# Side-chain swaps in a nanobody against FlbT

A helical surface that mixes nonpolar side chains with glutamates and lysine poses an awkward problem: a binder has to cover the greasy parts while leaving each nearby charge either a partner or access to water. That is the situation at this site on the flagellar biosynthesis repressor FlbT from Methylobacteriaceae. The binder is a 117-residue nanobody, numbered sequentially rather than by an antibody scheme.

Target sequence, possibly a single domain of the protein: MSKSNHTKAFIRKGEVFFLNGALIRAHDSVNVEIMISDTFLLPSQIVSEDTAVSHLKKAYYFIQQMLIEPGFRNQWQNRLDDSLTSLPTETKNIIQEAVKANELQKLLSMIRHETKVDARPLN

Starting nanobody: EVQLVESGGGLVQPGGSLTLSCAASGFTLSNHIAAWYRQAPGKKRELVAYILNPRYIRYMKSVKGRFTISRDNAKNSVYLQMNSLRAEDTAVYYCAAFRLNDSRSYWGQGTLVTVSS

Folding the sequences together gives this model.
Amino acid sequence: MSKSNHTKAFIRKGEVFFLNGALIRAHDSVNVEIMISDTFLLPSQIVSEDTAVSHLKKAYYFIQQMLIEPGFRNQWQNRLDDSLTSLPTETKNIIQEAVKANELQKLLSMIRHETKVDARPLN
Amino acid sequence: EVQLVESGGGLVQPGGSLTLSCAASGFTLSNHIAAWYRQAPGKKRELVAYILNPRYIRYMKSVKGRFTISRDNAKNSVYLQMNSLRAEDTAVYYCAAFRLNDSRSYWGQGTLVTVSS
């Protein structure tokens, strides 16, 4: 069951993005169109550990790392669980259920909407 | 004052349909995650469905394909369309609104749905 996204993006020189299991750095600026993909994160959607200072942004970073580094899933899960203890109960439950369902990209998109990590509007 | 008010509960036969409504006042519902929870007798309250916007909708496994959550921003309301109802859907249904980075959550008083022959 393939899923068409047809996402267009301009990737600036030096930026990093994630596409279907690969973390990619652009050495020159490029316009891309992602026509069919299971998962992706554009440069503006990737958070560094240094900038993840709030509890919800830390959770975002750990979920992001589960997506990028699935071989370390258990380790990232443990750090996620620690970060969730300081979040409201309903927030924790939503995050935990989405992680159990392995809907990591949709979860990241929802958190971005709430924290404005990505400036592009989600309608 | 902030309120969530559910309506539309009642008695329905198995296989039947109901639409639950939840009207918000005192705040803008579209700025929140709107959710339906239910609590059957003797059971813990459980999440049924939630909506952030049309792209971010989730359902619990047992209701997926039968229930549909939707929101009408002009009416500041959220709805739960329940089809193919089963006895196991019998519960008090609660409307809730919250944000991921806010400890405040708003809850309605609940509306009873009974699915029985």

Every structure here is modeled, and every statement about binding is a prediction from those models, not a measurement. Each round makes one swap in the incumbent, meaning the best design so far. The first incumbent is the starting nanobody, which cannot be placed on FlbT with confidence.

## Round 1: Ser103Glu

With Ser103Glu in the nanobody's CDR3, predicted binding is essentially unchanged. A small hydroxyl side chain gives way to a longer, negatively charged one, but neither version docks reliably, so there are no contacts to compare. The starting design stays the incumbent.

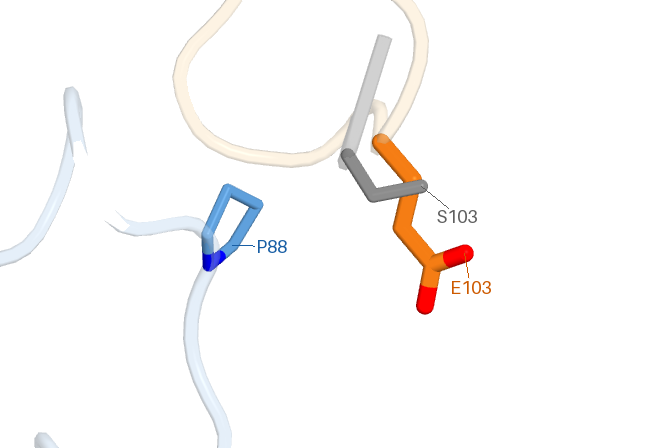
Ser103Glu near target Pro88, with the old side chain in gray, the new one in orange and the target in blue. The close-ups each come from a single predicted structure, whose polar contacts are dashed; some don't hold up in repeat predictions, and the text doesn't count them.

## Round 2: Asn101Met

Asn101Met, also in CDR3, reduces predicted binding. The swap trades a hydrogen-bonding amide for a longer, nonpolar thioether. With both complexes uncertain, the cause of the loss is unclear, and Asn101 stays.

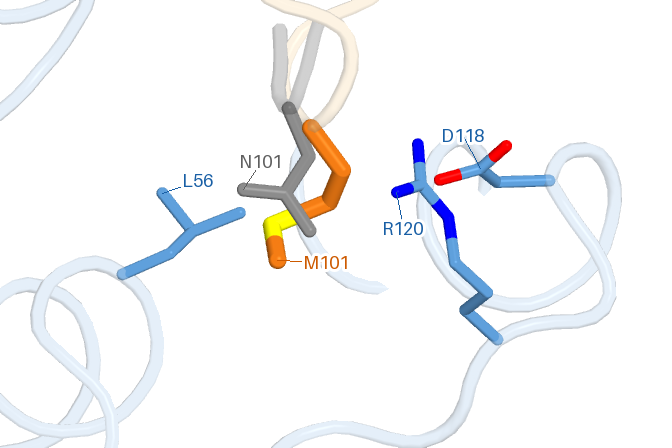
Asn101Met with target Leu56, Asp118 and Arg120.

## Round 3: Tyr50Phe

Predicted affinity decreases with Tyr50Phe in CDR2. Only the ring's hydroxyl is removed, which suggests that it contributes something, although neither model is dependable enough to identify a partner for it. The tyrosine is retained.

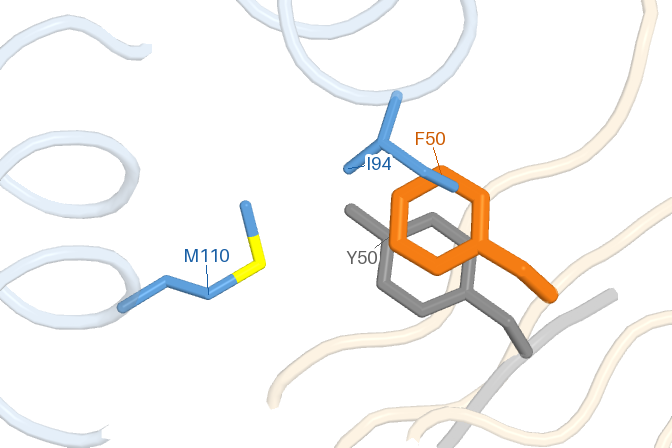
Tyr50Phe beside target Ile94 and Met110.

## Round 4: Leu52Met

Leu52Met in CDR2 improves predicted binding. The nanobody now has a credible position on FlbT, with Met52 resting against target Met110. Methionine is about as large as leucine but unbranched and more flexible, so it may adapt better to the helix surface. This variant becomes the incumbent.

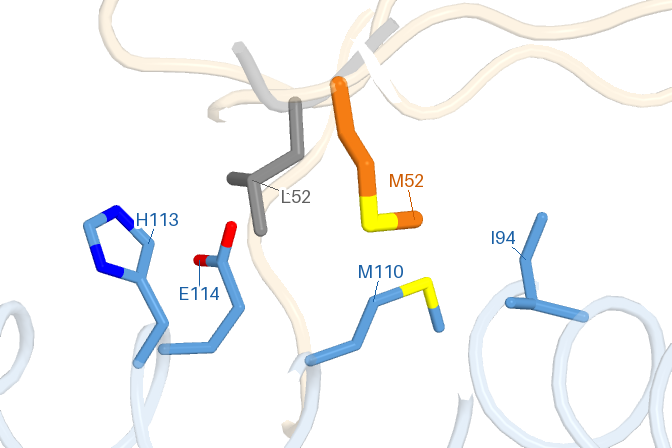
Leu52Met among target Ile94, Met110, His113 and Glu114.

## Round 5: Asn101Ser

After Asn101Ser in CDR3, predicted affinity decreases. In the incumbent, Asn101 touches target Leu56 and makes a backbone hydrogen bond to target Thr91, while the serine variant has no clear placement. Since methionine also loses here, asparagine's particular combination of length and polarity may suit this loop. It stays.

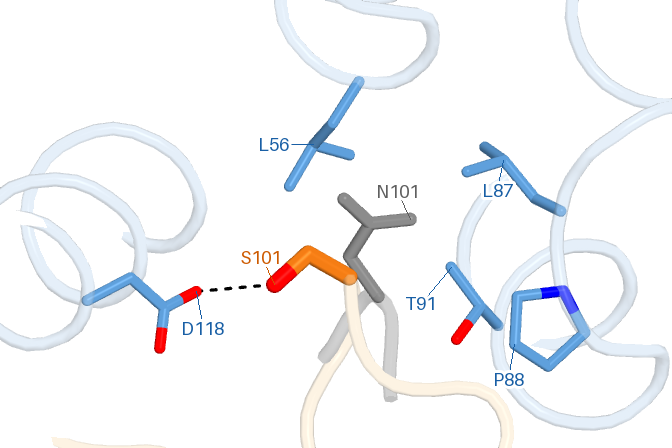
Asn101Ser with target Leu56, Leu87, Pro88, Thr91 and Asp118.

## Round 6: Phe98Arg

Phe98Arg in CDR3 sharply reduces predicted binding. The incumbent's ring lies against target Glu90 and Ile94, and with arginine the docking becomes uncertain. A positive charge near a glutamate looks attractive on paper, but it probably cannot replace nonpolar cover over the isoleucine. The swap is dropped.

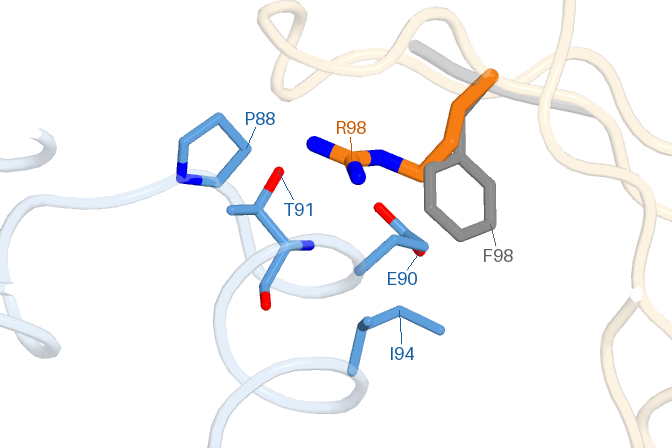
Phe98Arg laid onto the earlier design's pose, with target Pro88, Glu90, Thr91 and Ile94.

## Round 7: Phe98Tyr

With Phe98Tyr at the same CDR3 position, predicted affinity decreases steeply. The ring that meets target Glu90 and Ile94 is preserved, yet one added hydroxyl leaves the complex poorly defined. Together with the arginine result, this suggests a snug spot that accepts neither extra length nor a polar tip. Phe98 remains.

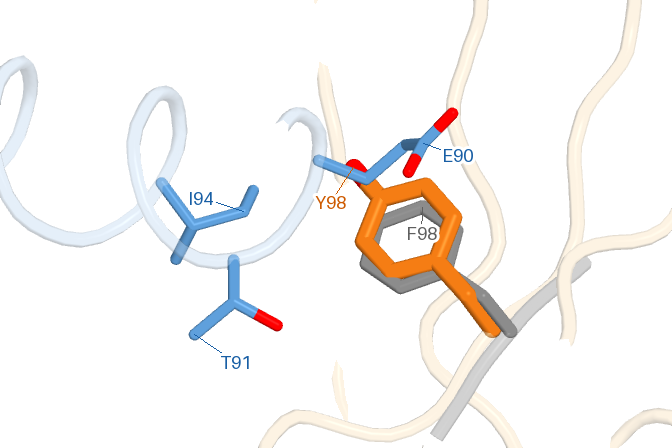
Phe98Tyr beside target Glu90, Thr91 and Ile94.

## Round 8: Arg58Lys

Predicted binding is reduced by Arg58Lys in CDR2. Arg58 lies along target Glu97 and Glu103 and forms salt bridges with both, whereas the lysine variant cannot be positioned reliably. The charge is the same, so the difference may lie in arginine's reach or its broad, flat guanidinium group. The incumbent stands.

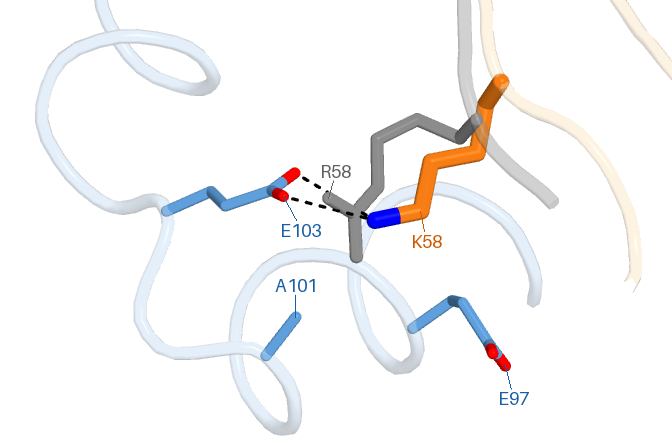
Arg58Lys with target Glu97, Ala101 and Glu103.

## Round 9: Leu100Thr

Leu100Thr in CDR3 brings a large decrease in predicted affinity. Leu100 nestles among target Thr91, Ile111 and Glu114, and no trustworthy arrangement emerges for its replacement. Threonine is shorter, more polar and branched close to the backbone, so it likely leaves that space underfilled. Leucine is kept.

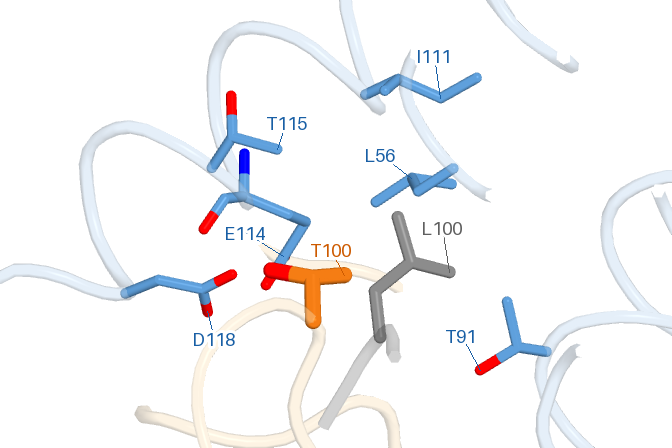
Leu100Thr superimposed on the earlier design's pose, with target Leu56, Thr91, Ile111, Glu114, Thr115 and Asp118.

## Round 10: Tyr50Trp

With Tyr50Trp in CDR2, predicted binding is greatly reduced. Tyr50 sits against target Ile94, and the tryptophan variant lacks a settled binding mode. The indole may be too bulky, and like the phenylalanine tried earlier it has no hydroxyl. Aromatic character alone appears insufficient, and Tyr50 stays.

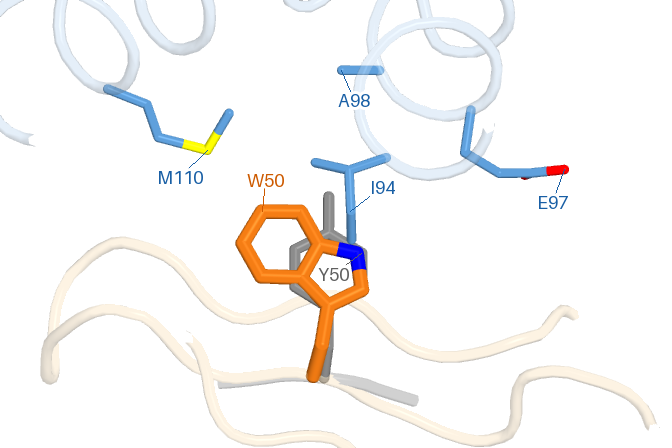
Tyr50Trp among target Ile94, Glu97, Ala98 and Met110.

## Round 11: Arg104Ser

Arg104Ser in CDR3 decreases predicted affinity. Arg104 has no consistent contact with FlbT and the variant's placement is unreliable, so the contacts do not explain the loss. An effect on loop shape or overall charge is possible. The arginine remains.

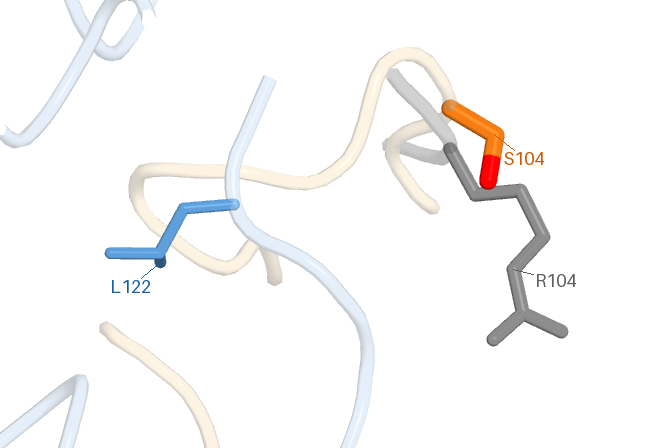
Arg104Ser with target Leu122.

## Round 12: Asn31Trp

Asn31Trp in CDR1 leaves predicted binding reduced. Asn31 does not engage the target in any lasting way, and installing a large aromatic group makes the modeled complex uncertain. No specific contact accounts for this, and the swap is discarded.

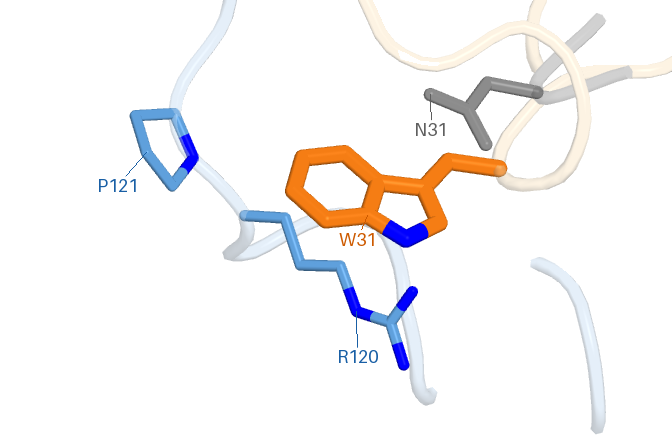
Asn31Trp near target Arg120 and Pro121.

## Round 13: Met52Lys

Predicted affinity decreases sharply with Met52Lys in CDR2. Met52 leans on target Met110, but the lysine variant finds no convincing fit. Lysine is similarly long and flexible, so the likely problem is a charged tip pressed against a nonpolar surface, even with target Glu114 nearby. The incumbent holds.

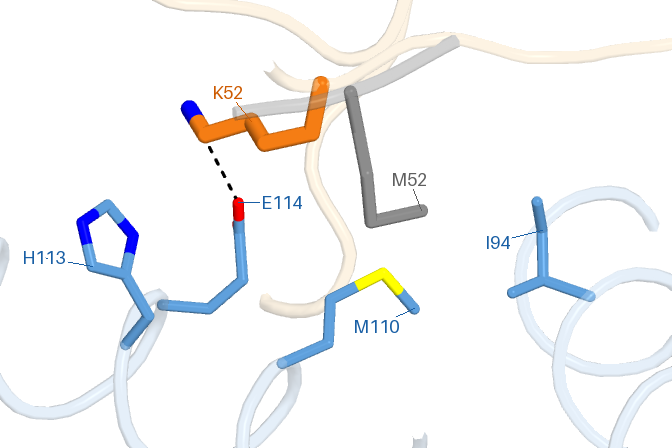
Met52Lys with target Ile94, Met110, His113 and Glu114.

## Round 14: Met52Ser

Predicted affinity increases with Met52Ser in CDR2. Serine keeps the contact with target Met110 and adds one with target Glu114.

The surrounding interface shifts too. Nanobody Asn53 gains a backbone hydrogen bond to target Glu114, Leu100 gains one to target Thr91, and Arg58 now touches target Ala98. In exchange, the nanobody loses the Arg58 salt bridge to target Glu97, the Asn101 backbone hydrogen bond to target Thr91 and the Ser103 contact with target Pro88.

One reading that fits all four residues seen at position 52 is that space is tight. Branched leucine fits awkwardly, methionine can bend, lysine brings a charge that is costly to bury, and little serine lets CDR2 settle against the helix. The Ser52 design becomes the incumbent.

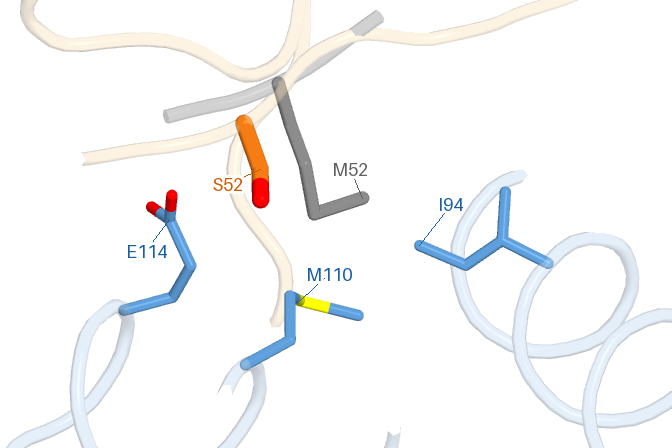
Met52Ser beside target Ile94, Met110 and Glu114.

## Round 15: Ile33Phe

Ile33Phe in CDR1 greatly reduces predicted binding. Ile33 contacts target Glu114, and with phenylalanine the nanobody no longer has a well-defined position. A longer, rigid ring may hold the two surfaces apart where a compact aliphatic group fits. Ile33 is kept.

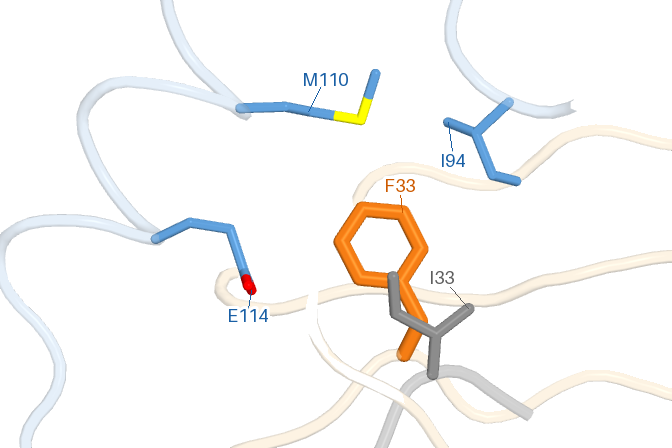
Ile33Phe with target Ile94, Met110 and Glu114.

## Round 16: Ile33Trp

Ile33Trp, at the same CDR1 position, causes a large decrease in predicted affinity. The isoleucine's contact with target Glu114 again gives way to an uncertain complex. Two aromatic replacements faring this poorly point toward a size limit, though no smaller residue is tested. The incumbent is unchanged.

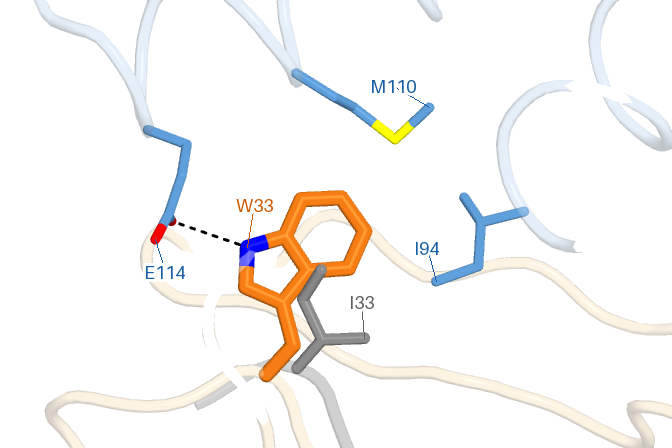
Ile33Trp alongside target Ile94, Met110 and Glu114.

## Round 17: Tyr56Glu

With Tyr56Glu in CDR2, predicted binding is reduced. Glutamate touches target Lys106 and Met110 just as tyrosine does, but forms no salt bridge with the lysine.

Elsewhere on the nanobody, Asn53 picks up a contact with target His113 and loses its backbone hydrogen bond to target Glu114, while Leu100 gains such a bond to that glutamate. Arg58 recovers its salt bridge to target Glu97 and leaves target Ala98. These gains apparently fall short, perhaps because a broad ring covers the methionine and the lysine's hydrocarbon stem better than glutamate can. Tyr56 stays.

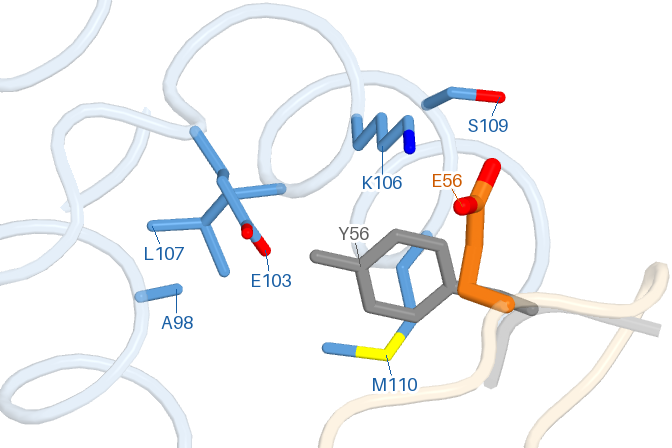
Tyr56Glu with target Ala98, Glu103, Lys106, Leu107, Ser109 and Met110.

## Round 18: Arg58Phe

With Arg58Phe in CDR2, predicted binding is greatly improved. In the incumbent, Arg58 hydrogen-bonds to the backbone of target Glu97 and touches target Ala98. Phenylalanine gives up that bond and spreads across target Glu97, Ala98, Ala101 and Glu103.

Other nanobody residues gain as well. Framework Tyr37 hydrogen-bonds to target Asn93, Tyr50 reaches target Met110, and Ile57 makes a backbone hydrogen bond to target Lys106.

The glutamates make this patch look like a place for a cation, but their methylene groups and the two alanines can form a nonpolar shelf. A preference for a flat side chain on that shelf would also explain why lysine does worse than arginine. Phe58 is carried forward.

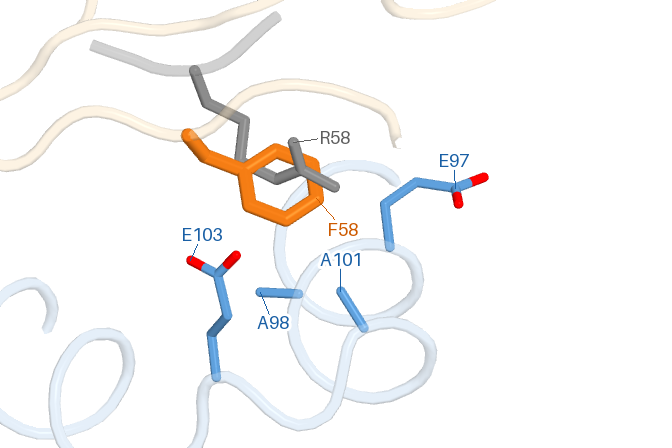
Arg58Phe with target Glu97, Ala98, Ala101 and Glu103.

## The resulting design: Leu52Ser/Arg58Phe

The best design overall is Leu52Ser/Arg58Phe, with position 52 reached by way of methionine. Its predicted binding is greatly improved over the start, and its interface is modeled with confidence.

Final sequence: EVQLVESGGGLVQPGGSLTLSCAASGFTLSNHIAAWYRQAPGKKRELVAYISNPRYIFYMKSVKGRFTISRDNAKNSVYLQMNSLRAEDTAVYYCAAFRLNDSRSYWGQGTLVTVSS

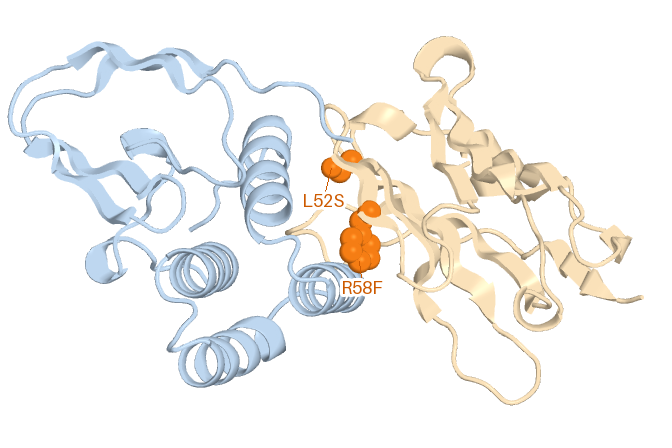
The whole final complex, with FlbT in pale blue, the nanobody in pale orange and the Leu52Ser/Arg58Phe side chains as orange spheres.

## What this target wants from a binder

The predictions favor closely fitted nonpolar cover around target Ile94 and Met110. In CDR3, that means Phe98 against target Glu90 and Ile94, and Leu100 among target Leu56, Thr91, Met110, Ile111 and Glu114. In CDR1, it means a compact Ile33 against target Ile94 and Glu114.

In CDR2, the models prefer tyrosines at 50 and 56, a small uncharged residue at 52 and a flat hydrophobic ring at 58. Polar contacts complete the modeled interface: nanobody Asn53 pairs with target Glu114, Tyr37 with target Asn93, Lys64 with target Glu103, and Ser105 and Trp107 with target Glu90. None of these polar contacts is tested by a swap of its own.

The predictions disfavor larger rings at nanobody positions 33 and 50, removing the Tyr50 hydroxyl, a polar tip at 98 and a short polar residue at 100. They also favor leaving Asn31, Asn101 and Arg104 alone, for less clear reasons. Above all, they argue against choosing a charge simply because its opposite lies nearby on FlbT: at nanobody positions 52, 56, 58 and 98, the best predicted binding comes from an uncharged side chain of suitable shape.